Designing a nanobody against the putative tautomerase YusQ

The target is YusQ, a putative bacterial tautomerase: MPLTRIALRAGKPAEYRKALADGIQRSLVDTFNVPKDDMFMLITEHEPGNLIYDRHYLNIERSDDFVVIQLTVSNTRTLEQKKALYRRIVDELAESPGLRREDVFINLVEVEKENWSFGNGLCQYSRSSV

The starting nanobody, numbered sequentially along its chain: EVQLQASGGGLVQAGGSLRLSCAASGRRSRGRQKAWFRQAPGKEREFVTAIRWILGETSYTDSVKGRFTISRDNAKNTVYLEMNSLKPEDTAVYYCATRAGATLEELRDLDGYDYWGQGTQVTVSS

Computed backbone of the complex, before any changes:
Amino acid sequence: MPLTRIALRAGKPAEYRKALADGIQRSLVDTFNVPKDDMFMLITEHEPGNLIYDRHYLNIERSDDFVVIQLTVSNTRTLEQKKALYRRIVDELAESPGLRREDVFINLVEVEKENWSFGNGLCQYSRSSV
Amino acid sequence: EVQLQASGGGLVQAGGSLRLSCAASGRRSRGRQKAWFRQAPGKEREFVTAIRWILGETSYTDSVKGRFTISRDNAKNTVYLEMNSLKPEDTAVYYCATRAGATLEELRDLDGYDYWGQGTQVTVSS
């Protein structure tokens, strides 16, 4: 079960934001074996002064279309799966909504399965959920 | 595997109008940026106009501003070029092209486009 946060500059149309979410979901489904209906995403829009980044870090040229993608997942994937996910996300988003590969910043946060509570105050991945 | 089919060219008198169409098909063709380029006999292919498909942002070469309009029809997956006040200098083969991800400025760069239509002839008589 991934939790996805997408941060971008304000002013993109709803179709653009939907394409970001859909492309990331397809990538998770195909590379992390996420069930297609396991979708939890927050999209946050930032005025220019509230999205601050190094336009040249590691000699990667970033534009005003820069997007931060933070994925919180259970710690059950291999390094090869992670590399495949990163490649797939940038490839999907370059096709739709047309986001440059240089503008995609991905941070993957792994957590233990016990660190999830999906509702009712229960730990669903634990047999002793109360 | 995007396929592009350009149409709508023809012979027109100076001051006249034409509308070019470019139908796109193929997997994931709907999110790609689209552009029009043109090539006159004995000249290099040059940028005319482009659109960032989902964003709707447009760019035009100076010689066509105010006369040409790029537009899209999402239902038909088709980009249009409305050409008004045509001049003999507009005579060329017009090509549609598509690419993945780009800033508005990068859309002017011919080398960024990986799929091209066959072109349609526009001839403007004086």
């Amino acid at each position: 079960m991934p939790l996805t946060r997408i941060a971008l500059r304000a002013g993109k149309p709803a179709e653009y934001r939907k394409a970001l979410a859909d492309g990331i979901q397809r990538s998770l489904v195909d590379t992390f074996n996420v069930p297609k209906d396991d979708m939890f995403m927050l999209i946050t829009e930032h005025e220019p002064g509230n999205l601050i980044y190094d336009r040249h870090y590691l000699n990667i040229e970033r534009s005003d279309d820069f997007v931060v993608i933070q994925l919180t997942v259970s710690n059950t994937r291999t390094l090869e799966q992670k590399k495949a996910l990163y490649r797939r996300i940038v490839d999907e988003l370059a096709e739709s909504p047309g986001l440059r590969r240089e503008d995609v910043f991905i941070n993957l946060v792994e957590v233990e399965k016990e660190n999830w509570s999906f509702g009712n105050g229960l730990c669903q991945y634990s047999r002793s959920s109360v | 595997e995007v396929q592009l089919q350009a149409s709508g060219g023809g012979l027109v008198q100076a001051g006249g109008s034409l509308r070019l169409s470019c139908a796109a098909s193929g997997r994931r063709s709907r999110g790609r940026q689209k552009a029009w380029f043109r090539q006159a006999p004995g000249k290099e292919r040059e940028f005319v106009t482009a659109i960032r498909w989902i964003l709707g942002e447009t760019s035009y070469t100076d010689s066509v501003k105010g006369r040409f309009t790029i537009s899209r029809d999402n239902a038909k997956n088709t980009v249009y070029l409305e050409m008004n006040s045509l001049k003999p200098e507009d005579t060329a083969v017009y090509y549609c092209a598509t690419r993945a991800g780009a800033t508005l400025e990068e859309l002017r760069d011919l080398d960024g486009y990986d799929y091209w239509g066959q072109g349609t002839q526009v001839t403007v008589s004086s």

All structures and binding outcomes here are computed rather than measured.

1. What does L55Y do in the binder's CDR2 loop? Prediction: affinity falls sharply. Leu55 rests against the target's Pro13 and Tyr16, and with tyrosine there the nanobody cannot be placed reliably. The larger ring and its hydroxyl may fit this hydrophobic patch poorly. The starting design is kept.

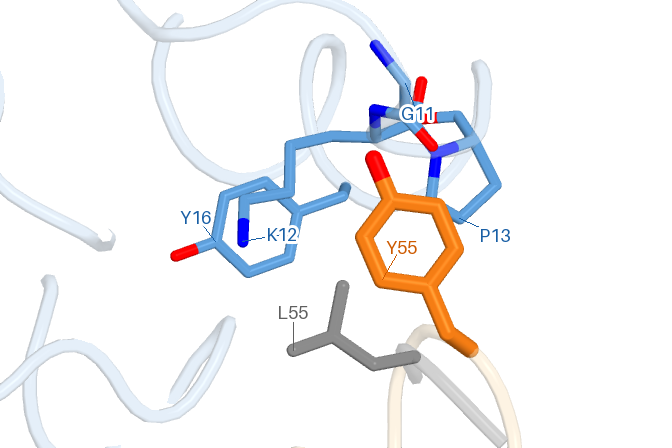
L55Y overlaid on the earlier pose near target Pro13 and Tyr16, with the old side chain gray, the new one orange and target residues blue. Here and below, any dashes link polar atoms that lie close in one sampled model; the text follows the consensus of the predictions, so the two can differ.

2. How does R32V, in CDR1, fare? Prediction: binding is reduced. The binder's Arg32 forms a salt bridge with the target's Glu95, which a short, uncharged valine cannot supply. That loss is the likely cause, though the candidate's position on the target is uncertain.

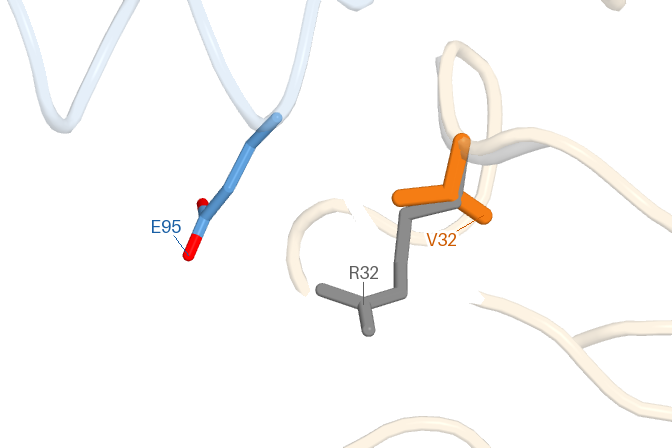
R32V beside target Glu95.

3. What about Q33Y, one position along? Prediction: affinity falls relative to the starting design. The binder's Gln33 hydrogen-bonds to the backbone of target Gly98, whereas the tyrosine candidate has no dependable binding mode. A long, rigid ring may be unable to put its polar group in the same spot.

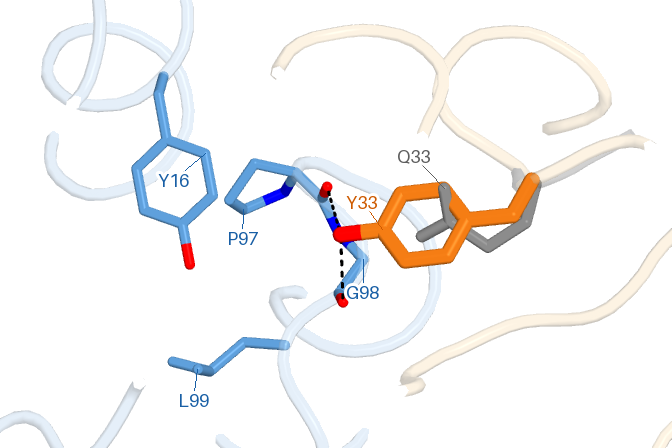
Q33Y with target Tyr16, Pro97, Gly98 and Leu99.

4. What happens with E106W in CDR3? Prediction: binding is greatly reduced. The binder's Glu106 lies against target Arg100 and forms a salt bridge with it. Tryptophan can stack on arginine in principle, but no convincing complex emerges, suggesting that the negative charge matters.

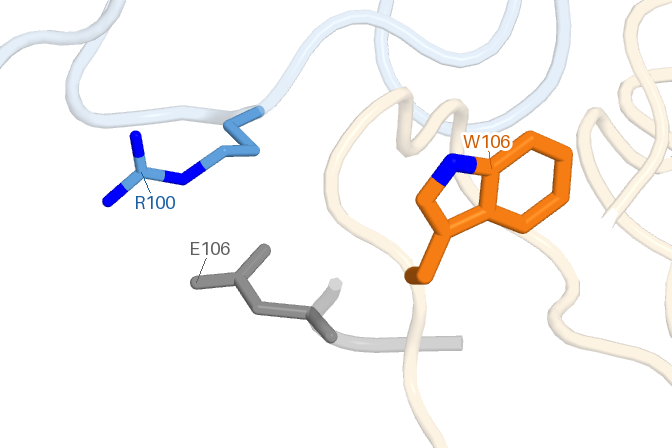
E106W superimposed on the earlier pose, next to target Arg100.

5. How does L55G compare with the starting design? Prediction: a steep fall in affinity. Glycine removes the binder side chain that meets target Pro13 and Tyr16, and the docking becomes uncertain. Taken with the tyrosine result, this suggests that the patch prefers a medium-sized aliphatic group.

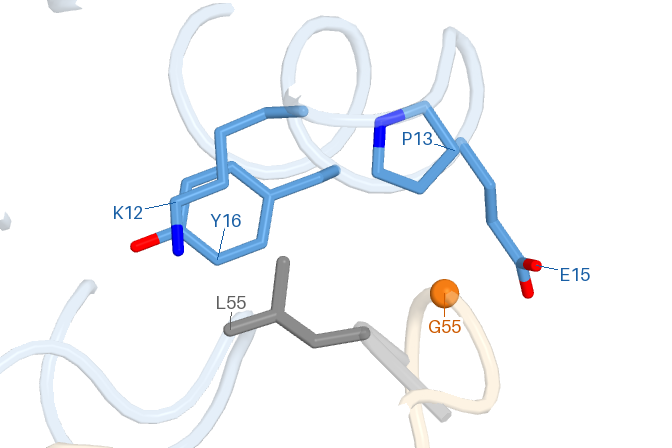
L55G near target Lys12, Pro13, Glu15 and Tyr16.

6. What is the effect of G101L in CDR3? Prediction: affinity drops a long way. The binder's Gly101 makes a backbone-to-backbone hydrogen bond with target Ala94. Such a close approach may leave no room for a side chain, although the leucine model is too uncertain to show a clash.

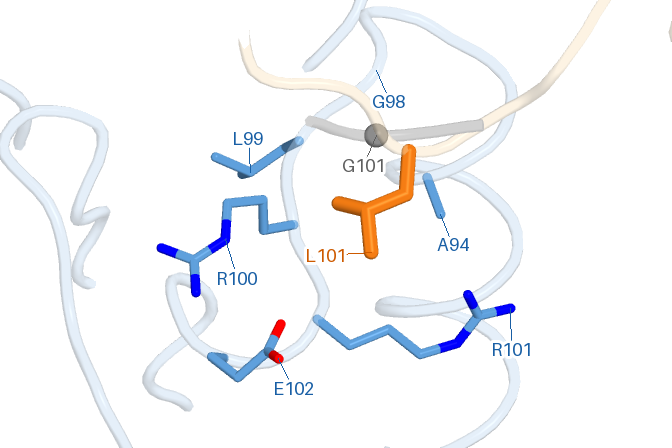
G101L with target Ala94 and the stretch from Gly98 to Glu102.

7. What does G31R do in CDR1? Prediction: binding is strongly reduced. The binder's Gly31 only grazes the target from Glu95 to Gly98, and the arginine candidate finds no clear placement. Glycine's small size or backbone flexibility may help its neighbors reach the target.

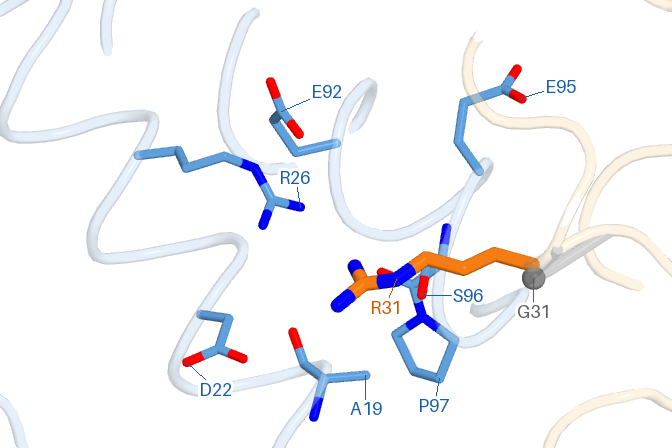
G31R laid onto the earlier pose, near target Asp22, Glu92, Glu95 and Ser96.

8. How does the design respond to A102E in CDR3? Prediction: affinity falls markedly. The binder's Ala102 sits at the fringe of target Gly98 and Arg100. Glutamate might seem a natural partner for that arginine, yet no reliable arrangement results. Perhaps the loop cannot accommodate the extra bulk or charge.

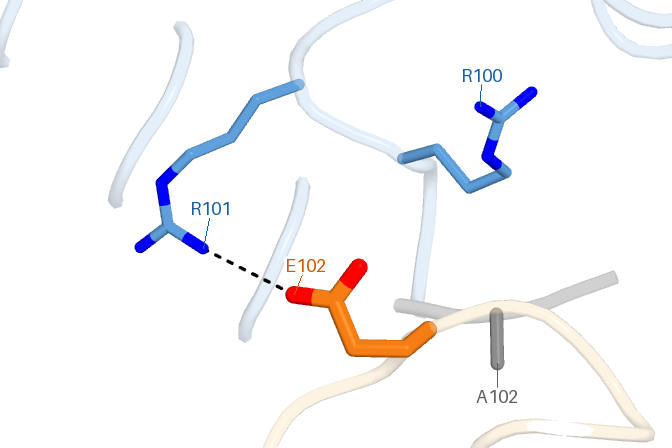
A102E beside target Arg100 and Arg101.

9. What comes of R28I in CDR1? Prediction: affinity rises substantially. The binder's Arg28 forms a salt bridge with target Glu92 and leans on Glu95, while isoleucine makes no lasting target contact. The gains appear nearby: binder Ser29 now hydrogen-bonds to the backbone of target Glu95, and both Ser29 and Arg32 pack against that residue. The replacement may let the loop settle more snugly. R28I is carried forward in the best design so far.

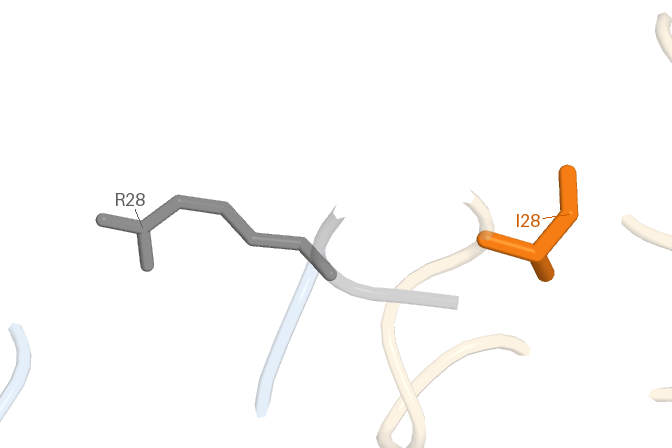
R28I with the earlier binder laid onto the candidate's pose, and no target residue close enough to draw.

10. With Ile28 in place, what does T103V do in CDR3? Prediction: binding is much reduced. The binder's Thr103 packs against target Arg100. Valine is nearly the same shape, with a methyl in place of the hydroxyl, yet the complex becomes ill-defined. The hydroxyl may matter, but the contacts do not show how.

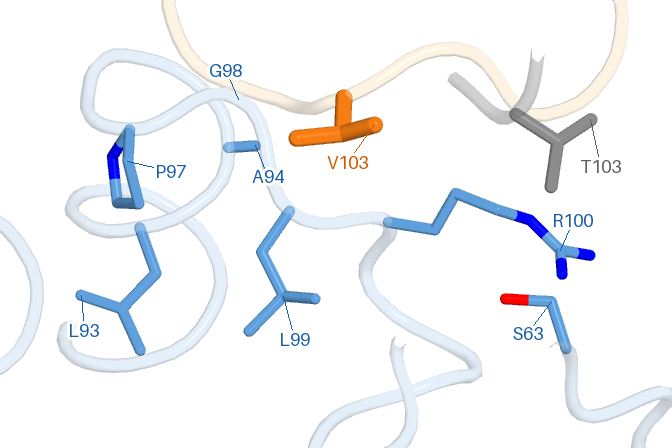
T103V overlaid on the earlier pose, near target Gly98, Leu99 and Arg100.

11. How does Q33H fare in CDR1? Prediction: binding is improved. Histidine keeps glutamine's hydrogen bond to the backbone of target Gly98 and also packs against that residue. In CDR3, binder Ala102 gains its own backbone-to-backbone hydrogen bond with Gly98. A compact polar ring seems to suit this stretch of main chain. Q33H joins R28I in the best design so far.

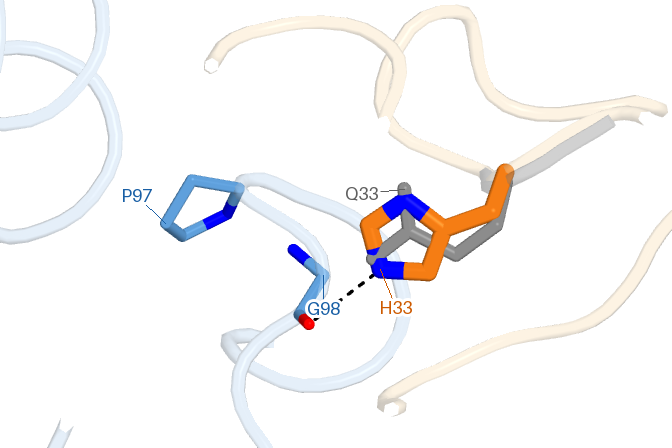
Q33H next to target Pro97 and Gly98.

12. What happens when G101R is added to those two replacements? Prediction: a large fall in affinity. As with leucine, no trustworthy complex forms in the model. The backbone bond from binder Gly101 to target Ala94 probably depends on a closeness or conformation that side chains hinder.

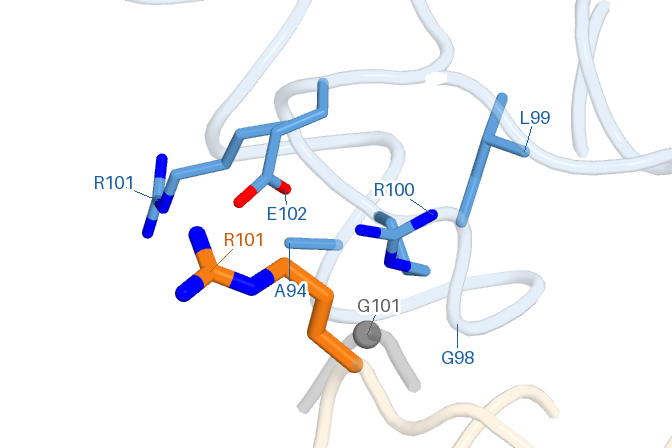
G101R with target Ala94, Arg100 and Arg101.

13. What does H33N change? Prediction: affinity falls far below that of the best design so far. The binder's His33 both bonds to and packs against target Gly98, while asparagine leaves the binding mode unresolved. It carries an amide like glutamine's but is one carbon shorter, so it may lack the reach.

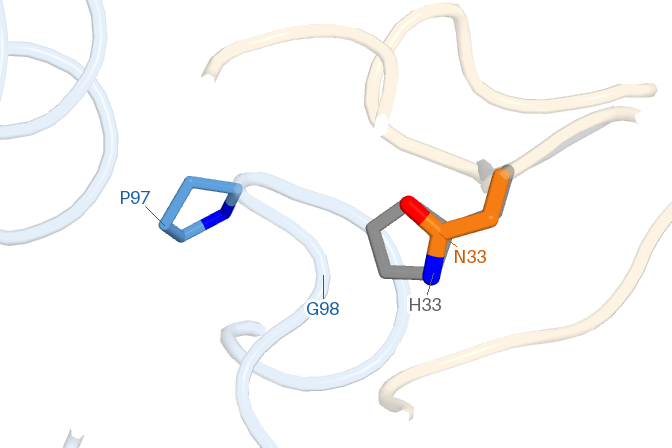
H33N beside target Pro97 and Gly98.

14. And T103Q? Prediction: binding is sharply reduced. Threonine's packing against target Arg100 is gone, glutamine finds no stable partner, and the nanobody shifts. Binder Leu55 loses its packing with target Pro13, as does binder Glu106 with target Arg100. Binder Arg52 moves away from the like-charged target Lys12, but any relief seems too small to compensate.

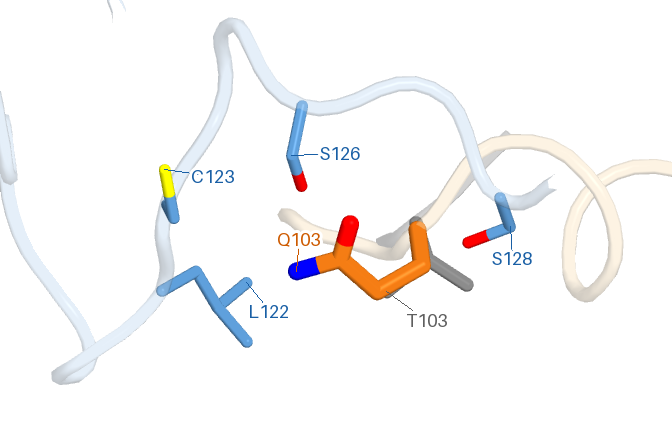
T103Q with the earlier binder laid onto the candidate's pose, showing target Leu122, Cys123, Ser126 and Ser128.

15. What is the effect of G31S? Prediction: affinity falls. Where glycine hardly meets the target, serine hydrogen-bonds to and packs against target Ser96. However, target Glu95 loses its packing with binder Ser29 and its backbone bond with binder Arg32. The new contacts appear to cost the loop more than they add.

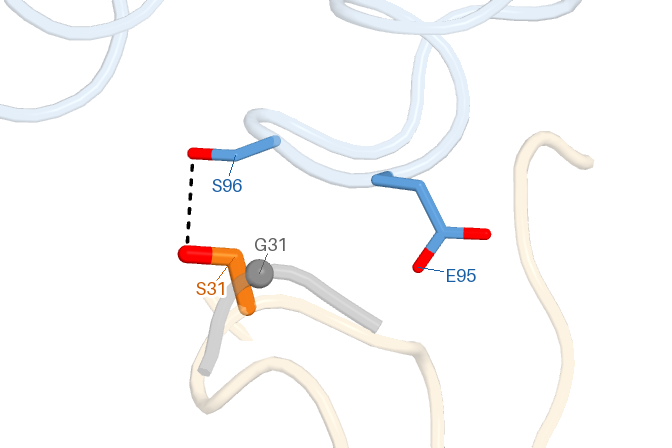
G31S near target Glu95 and Ser96.

16. How does E106L compare with the best design so far? Prediction: binding is heavily reduced. Leucine is roughly as large as glutamate but cannot form the salt bridge with target Arg100, and the candidate cannot be docked with confidence. Together with tryptophan, it suggests that nonpolar bulk is no substitute for the charge pair.

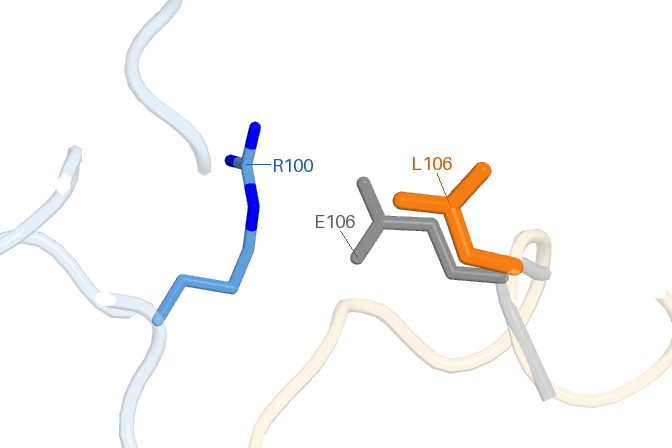
E106L superimposed on the earlier pose, beside target Arg100.

17. What does A100T do in CDR3? Prediction: affinity drops steeply. The methyl of binder Ala100 sits against Ala94 in a target helix. Threonine's branched, polar side chain may crowd that contact, though its placement is too doubtful to tell.

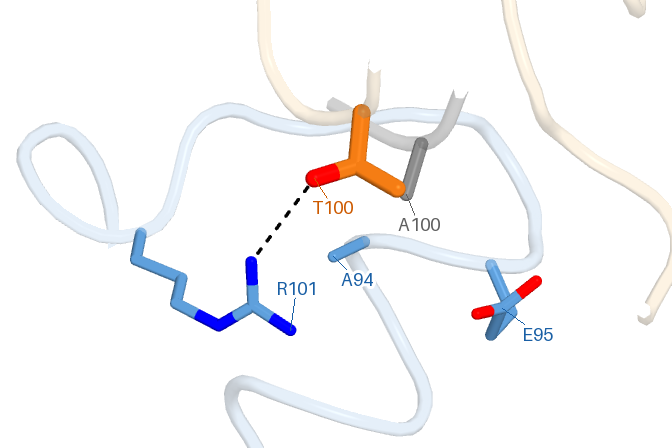
A100T with target Ala94, Glu95 and Arg101.

18. What comes of H33A? Prediction: binding is greatly reduced. Alanine keeps neither of histidine's interactions with target Gly98, and binder Ala102 loses its backbone bond there too. A new salt bridge between binder Arg30 and target Glu15 apparently cannot make up the difference. This supports the idea that His33 helps hold CDR3 against the target.

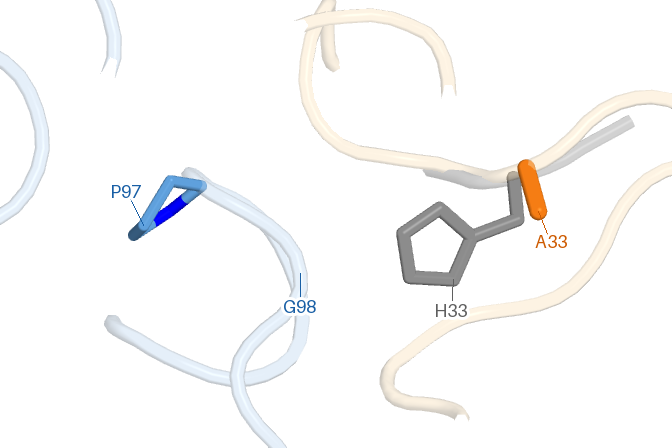
H33A next to target Pro97 and Gly98.

The best design overall carries R28I and Q33H. Its predicted affinity is far higher than that of the starting nanobody, and its interface is modelled with moderate confidence.

Its sequence is: EVQLQASGGGLVQAGGSLRLSCAASGRISRGRHKAWFRQAPGKEREFVTAIRWILGETSYTDSVKGRFTISRDNAKNTVYLEMNSLKPEDTAVYYCATRAGATLEELRDLDGYDYWGQGTQVTVSS

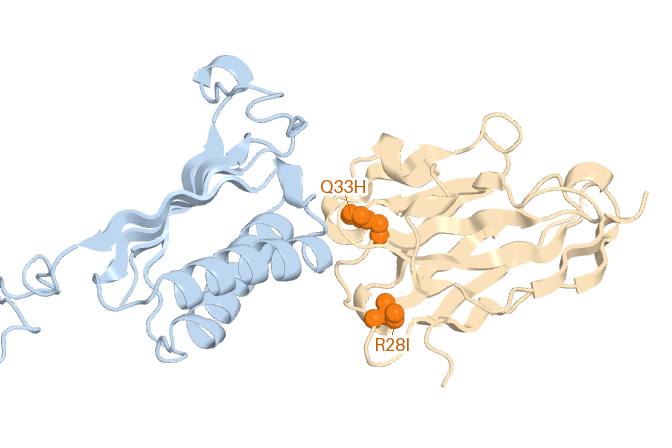
The whole final complex, with the target pale blue, the binder pale orange and the side chains that differ from the start as orange spheres.

The predictions favor a binder that grips the backbone of YusQ where a helix gives way to a loop. Binder Gly101 bonds to target Ala94, binder Ser29 and Arg32 to target Glu95, and binder His33 and Ala102 to target Gly98. At binder position 33, histidine is preferred to glutamine, while tyrosine, asparagine and alanine are disfavored. At position 28, isoleucine is preferred to arginine, apparently through its effect on neighboring residues.

Around this core, the models favor complementary charges: binder Arg32 with target Glu95, and binder Glu106 with target Arg100, against which binder Thr103 also packs. The binder's aliphatic Leu55 suits target Pro13 and Tyr16. Binder Arg52 pairs with target Asp65 and binder Ile54 covers target Glu15, Tyr16 and Pro97, though neither position is varied here.

The predictions argue against enlarging the binder's small Gly31, Ala100, Gly101 and Ala102, removing the charges at 32 and 106, making Leu55 much larger or smaller, or exchanging Thr103 for valine or glutamine. They also favor judging a replacement by the whole interface, since a new contact can come at the expense of the backbone bonds around it.